Designing a minibinder against bacterial calpastatin

The target is a bacterial protein annotated as calpastatin, and its site is a surface of helices and connecting loops. The binder is an 85-residue protein with four helices. Every structure and binding outcome here comes from computation, and none has been measured.

Target sequence: MTQALDRFLSAQALVHDQALAELRRGRKTSHWMWFIFPQIAGLGRSETARFYAIRDAAEARAYLAHPLLSPRLIEATRTVTSAPGTAVAIFGEVDALKLRSSLTLFAAVADDPAPFEAALTRFYGGECDPATLDLLARDGGS

Starting binder: MSRREREEEEYEEGYGEYASFLLDLAIELARKKGIENLTASELVFIMIHILAAVELNPEYSEETRKKAAEALKILEKLYEKLTAQ

The predicted pose of the binder on its target:
């Protein structure tokens, strides 16, 4: 499990600072969505999307327990929640869908869901991604 | 086309923009370590990103992109084996 998360560490080593700067100014201009706001497996069809997908609830919990990945996700979430603009204005339409999916995933498995729920409230009126919840229910949870 | 199939298709819209970026990730890893110093898992990770750039680039034929996806399945299994040790 922990070794499977190496893919995120490797990608983030190259993109983390740029992604955070874009979130601070409220405008995503480069391609880092999979690496910074991961989504549950089963939402995308490409093999590349599956490689960076979170496989199940256990991997999502491992991500939130990870000493580097967890603080980065929480920081990115809080940063974008404070940024000006709508999710669509910040991310574009497709990546706004990916943000909702990622926030739904981590809110569902976190011991402290507050930062993810705050972002869901701010950008989506508190509405979760039903496809993500369906996929989590199918993997049997923890 | 079902509603779920339409939602999946819309969710994947824009993936082609990632092709050049995935190549940049591969180049930067190789450059940072030097090719002679890559571990087996790092080499496979680089190969995965090269093939991912093919899979996601709509300028390639559908046949070529499907072959890249097949190769990705093989390399992803190898990556899992190498990183599980």
């Amino acid at each position: 499990m922990t070794q499977a998360l190496d893919r995120f560490l490797s990608a983030q080593a190259l993109v983390h600072d740029q992604a955070l700067a874009e979130l601070r100014r409220g405008r995503k201009t480069s391609h880092w969505m999979w690496f910074i706001f991961p989504q549950i497996a089963g939402l995308g069809r490409s093999e590349t999307a599956r490689f960076y997908a979170i496989r199940d609830a256990a991997e999502a919990r491992a991500y939130l327990a990870h000493p580097l990945l967890s603080p980065r996700l929480i920081e990115a979430t809080r940063t974008v929640t404070s940024a000006p603009g709508t999710a669509v204005a910040i991310f574009g339409e497709v990546d706004a869908l990916k943000l909702r999916s990622s926030l739904t995933l981590f809110a569902a498995v976190a011991d402290d869901p507050a930062p993810f729920e705050a972002a869901l409230t701010r950008f989506y009126g508190g509405e979760c991604d039903p496809a993500t919840l369906d996929l989590l229910a199918r993997d049997g949870g923890s | 086309m079902s509603r779920r199939e339409r939602e999946e298709e819309e969710y994947e819209e824009g993936y082609g923009e990632y092709a050049s970026f995935l190549l940049d990730l591969a180049i930067e890893l190789a450059r940072k370590k030097g090719i002679e110093n890559l571990t087996a898992s790092e080499l496979v990770f680089i190969m995965i990103h090269i093939l991912a750039a093919v899979e996601l680039n709509p300028e390639y034929s559908e046949e070529t992109r499907k072959k890249a996806a097949e190769a990705l399945k093989i390399l992803e299994k190898l990556y899992e084996k190498l990183t599980a040790q």

The site includes the target's helical stretch from Q3 to Q18, an aromatic patch around H31, W34 and F35, the segment from L43 to R55, and residues from V94 to S101. Each variant is compared with the parent, the best design so far, which is replaced only by an improvement. Mutations always refer to the binder.

What is the predicted binding outcome of Y18E/K73R? An improvement. In helix 2, Y18 lies against the target's H31 and W34. Glutamate keeps the H31 contact and forms a salt bridge with the target's K98, despite sitting near its acidic D95. In helix 4, lysine only touches the target's E47, whereas arginine also makes a salt bridge with it. Either charge pair could explain the gain, and both mutations enter the parent.

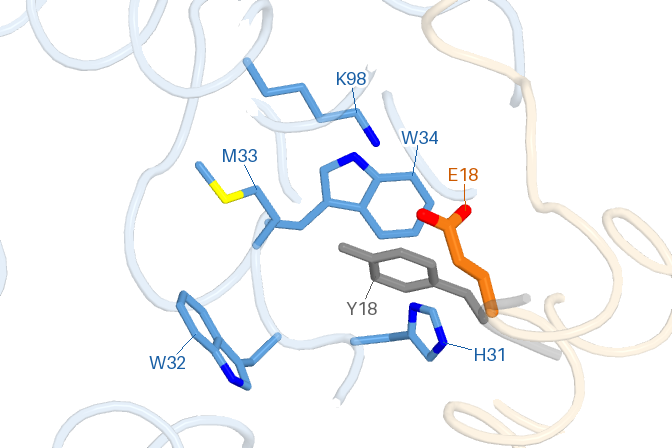
Y18E is shown beside the target's H31, W34 and K98, with the old side chain gray, the new one orange and target residues blue. Only one of the repeated predictions is pictured each time, with dashes for its possible hydrogen bonds; some don't hold up in repeat predictions, and the text doesn't count them.

Which way does R4A/R73E shift predicted affinity? Neither way. Alanine in helix 1 gives up a contact with the target's A131, and E73 replaces the salt bridge to the target's E47 with a pairing of like charges. That bridge thus seems dispensable, although a new one between the binder's E8 and the target's R45 may compensate. The parent stays.

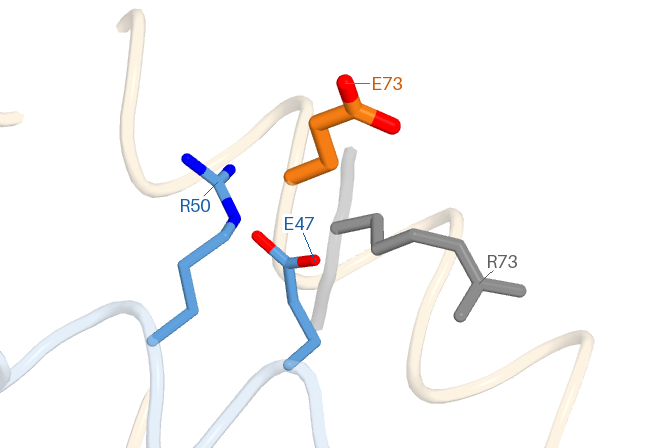
R73E is shown with the target's E47 and R50.

What is the modelled effect of E76Y/T83M on binding? None. Tyrosine removes a negative charge near the target's E47, hydrogen-bonds to that residue's backbone and touches R50 as well as F51. Further along helix 4, methionine keeps threonine's contact with the target's D6 but loses Q3. Gains and losses may cancel, and neither mutation is kept.

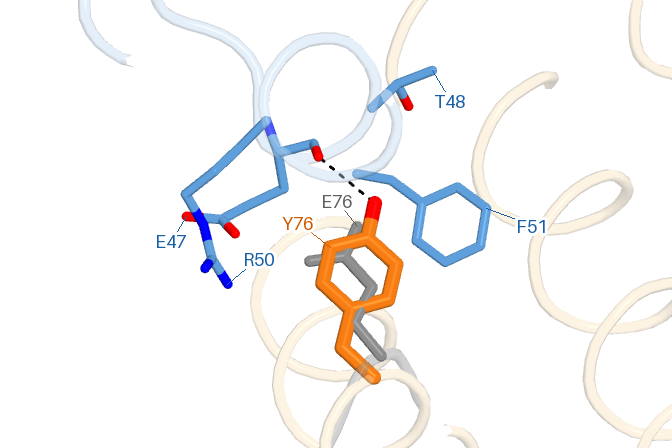
E76Y is shown with the target's E47, R50 and F51.

With F45H/R73M, would the binder be expected to hold the target more firmly? No, less firmly. F45, in helix 3, nestles among the target's R7, S10, A11 and F51. Histidine gains a hydrogen bond to the target's Y52 but loses S10 and A11, while M73 cannot form a salt bridge. Since an earlier variant tolerates losing that bridge, the smaller, more polar ring at 45 is the likelier cause.

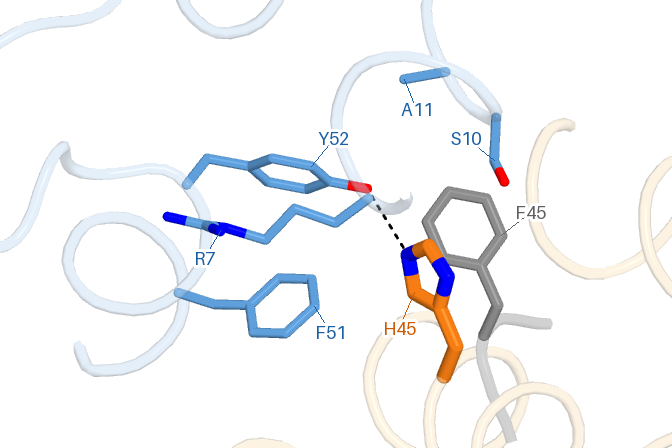
F45H is shown among the target's R7, S10, A11, F51 and Y52.

What does E7R/Y11R do to predicted binding? Nothing meaningful. In helix 1, R7 loses glutamate's salt bridge to the target's R100. Y11 rests against the target's L43, L97 and K98 and hydrogen-bonds to S101, whereas arginine keeps L97 and bonds to Q39 instead. This region appears to accept more than one arrangement, and the parent is unchanged.

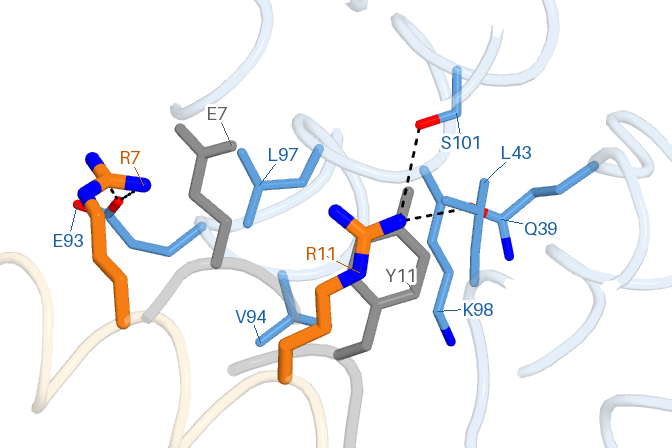
Y11R and E7R are shown near the target's Q39, L43, L97, K98 and S101.

In which direction does E10Q/E18H move predicted affinity? Downward. Glutamine in helix 1 makes firmer contact with the target's L97 than glutamate does. Histidine at 18 still touches the target's H31 but loses the salt bridge to K98. The loss of that negative charge is the more plausible cause, though the two mutations are not tested separately.

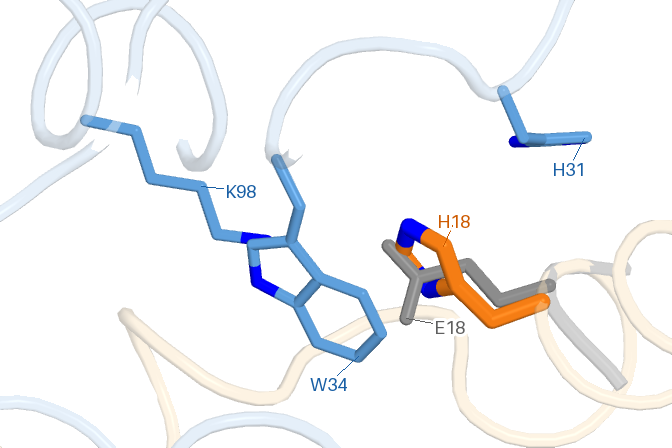
E18H is shown with the target's H31, W34 and K98.

What verdict describes the computed effect of E7N/I48Y on binding? Decline. N7 loses the target's L97 and R100. In helix 3, tyrosine keeps isoleucine's contact with the target's F51 and reaches the backbone of E47, but the binder shifts and its E18 parts from the target's K98. Position 7 has already tolerated a change, so the bulkier ring at 48 may be displacing the binder.

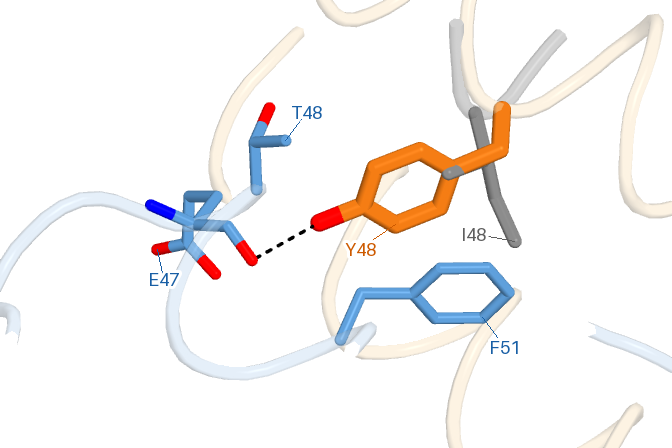
I48Y is shown with the target's E47, T48 and F51.

Would E55D give a firmer predicted hold? No, a weaker one. From helix 3, E55 lies against the target's S46 and E47 and hydrogen-bonds to the backbone of E47 and T48, as well as to the T48 side chain. Aspartate has the same charge but is one carbon shorter, and only grazes E47. This single mutation suggests that reach matters here, since charge alone does not preserve the bonds.

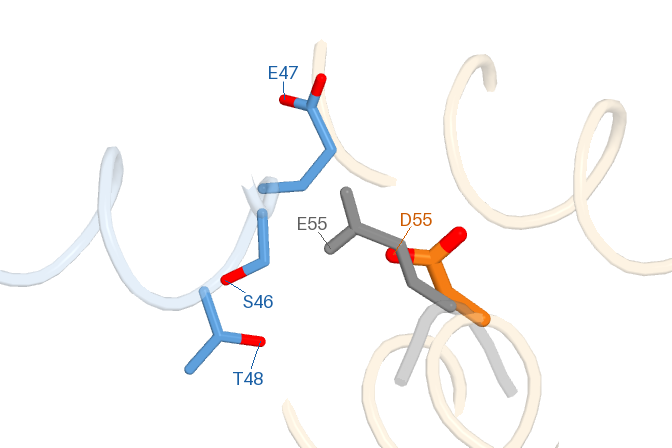
E55D is shown with the target's S46, E47 and T48.

How does R4Y/L56Y turn out for predicted binding? As a reduction. Y4 makes no lasting contact, much like the tolerated alanine. L56, in helix 3, touches the target's W34 and T48, while tyrosine leaves both for S46. A poor fit of the larger ring at 56 is therefore the likelier explanation.

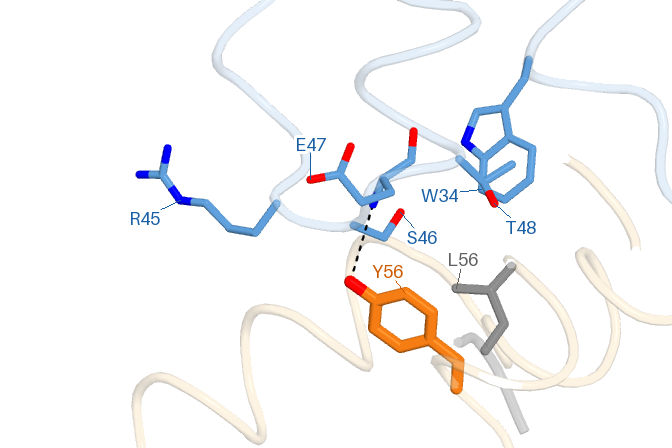
L56Y is shown with the target's W34, S46 and T48.

Which way does predicted affinity go with E9M/F45I? Down. Position 9, in helix 1, has no stable contact with either side chain. Isoleucine at 45 only brushes the target's R7, S10 and F51, and the binder shifts. Together with the histidine result, this suggests that the spot needs a broad nonpolar ring and that hydrophobicity alone is not enough.

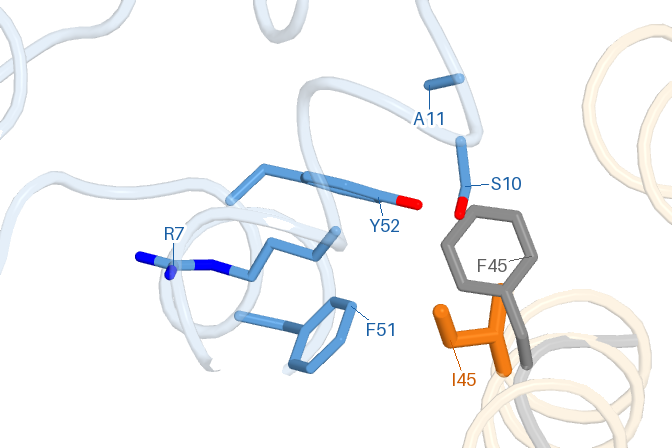
F45I is shown among the target's R7, S10, A11 and F51.

In brief, what is the modelled consequence of E12I/E55K for binding? A large decline. In the parent, E12 of helix 1 hydrogen-bonds to the backbone of the target's R45, and E55 to that of E47 and T48. Neither isoleucine nor lysine can accept those bonds through its side chain. The variant cannot be placed reliably on the target, so its contacts are unknown and either mutation could be responsible.

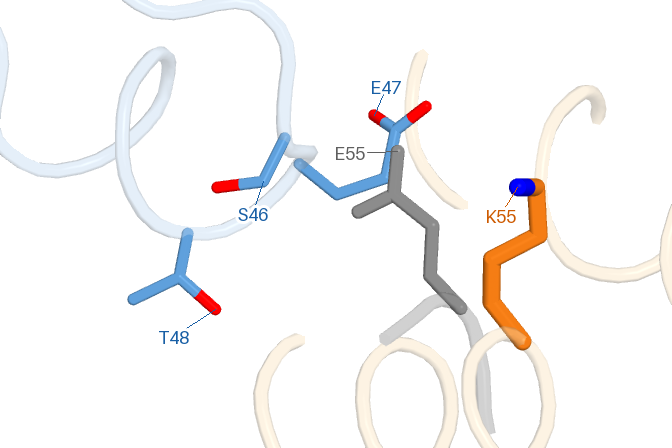
E55K is shown with the target's S46, E47 and T48.

With L29K, is the binder predicted to hold on more firmly? Yes, more firmly. In helix 2, leucine hardly reaches the target's L14, while lysine settles against it, perhaps using its long carbon stem and leaving its charge in water. Elsewhere, the binder's E8 and Y11 gain contacts and its R4 and E7 lose some, so the contacts explain the gain only partly. L29K joins the parent.

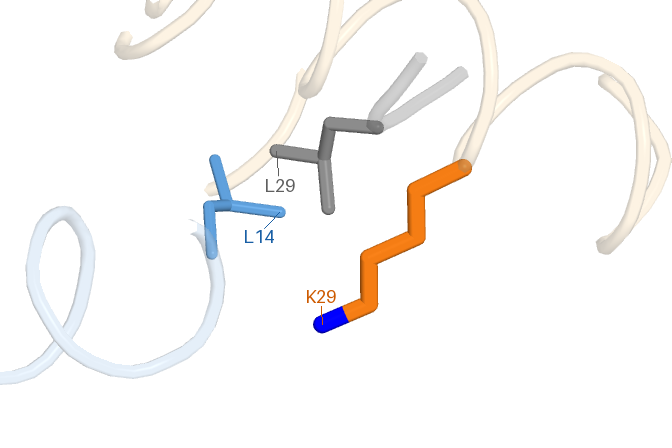
L29K is shown beside the target's L14, with the old binder laid onto the new pose.

What is the expected binding outcome of E18K/A26M? A large reduction. In the current parent, E18 touches the target's H31, M33, W34 and F35 and hydrogen-bonds to the W34 backbone. Lysine pairs with the target's D95, but loses that hydrogen bond along with M33 and F35, and brings a positive charge near K98. In helix 2, M26 reaches the target's L14 better than alanine does. The charge reversal is the likelier cause, consistent with the histidine result at 18.

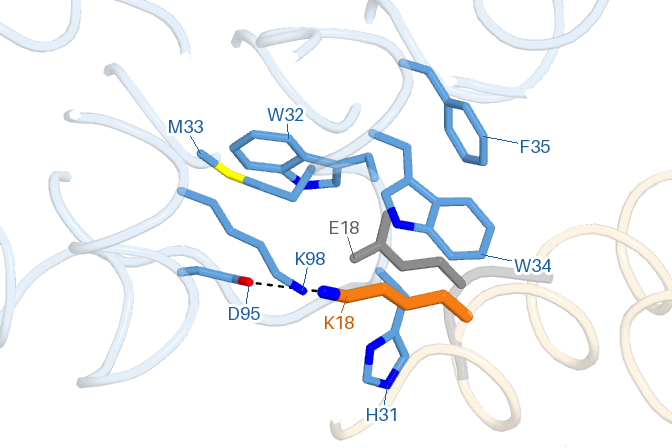
E18K is shown with the target's H31, M33, W34, F35, D95 and K98.

In which direction does E80Q shift predicted affinity? In neither. E80, in helix 4, forms a salt bridge with the target's R55, whereas glutamine touches the target's A4 instead. The bridge apparently adds little that cannot be replaced, and the parent stays.

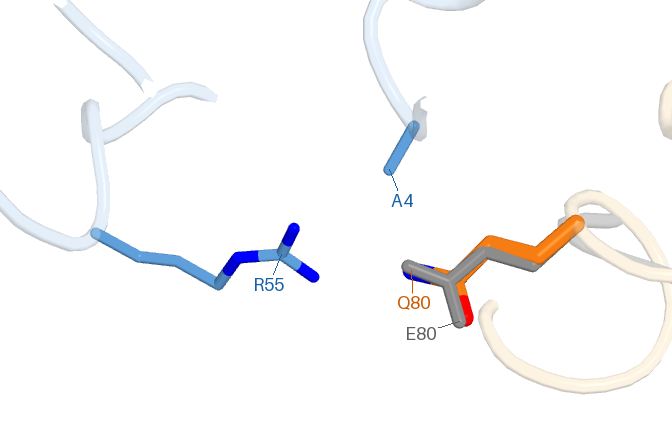
E80Q is shown with the target's A4 and R55.

What is the computed effect of E17K on binding? None. Both side chains lie against the target's H31 from helix 2, so the contact seems indifferent to charge, even though this position adjoins E18. The mutation is not kept.

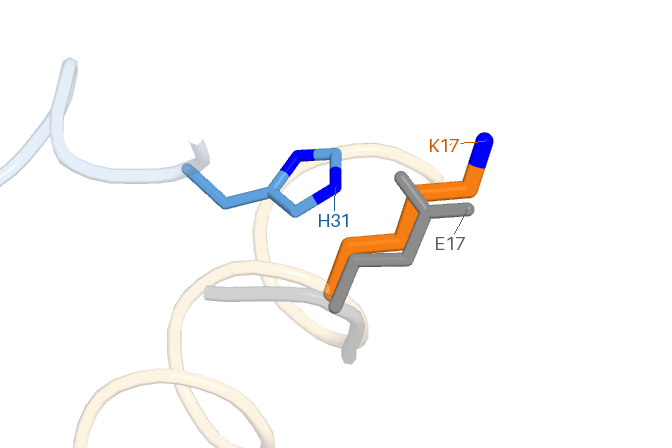
E17K is shown beside the target's H31.

Would A26L/H49S be expected to give a firmer hold? Yes, a firmer one. Leucine makes a nonpolar contact with the target's L14, which alanine scarcely reaches. In helix 3, serine gives up histidine's hydrogen bond and close contact with the target's Y52, while the binder's F45 gains contact with the target's F51. Extra packing at 26 or extra room at 49 could be responsible, though methionine also reaches L14 and does not rescue the E18K variant. Both mutations are kept.

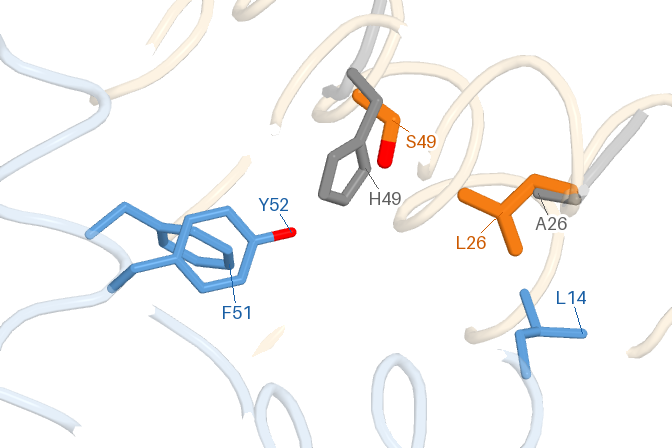
H49S and A26L are shown with the target's L14, F51 and Y52.

The best design overall carries Y18E/A26L/L29K/H49S/K73R. It is predicted to bind far better than the starting binder, and its interface is modelled with confidence.

Final binder: MSRREREEEEYEEGYGEEASFLLDLLIEKARKKGIENLTASELVFIMISILAAVELNPEYSEETRKKAAEALRILEKLYEKLTAQ

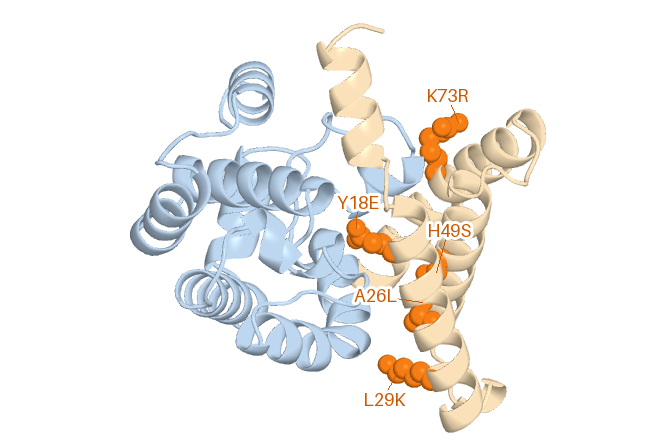
The final complex shows the target in pale blue and the binder in pale orange, with side chains that differ from the start as orange spheres.

Against this target, the predictions favor two glutamates on the binder: E55, long enough to bond with the backbone of the target's E47 and T48, and E18, close to the backbone of its W34 and to its K98. They favor phenylalanine at binder position 45 and leucine at 56, and side chains that reach the target's L14, namely K29 and possibly L26. The binder's E12 is worth preserving, though its role is never isolated, and its positions 4, 7, 11, 17, 73, 76, 80 and 83 appear more forgiving.

The predictions disfavor shortening the binder's E55, making position 18 neutral or positive, replacing F45 with a smaller side chain, and placing tyrosine at 48 or 56. Apart from the shortening, each of these warnings is inferred from paired mutations.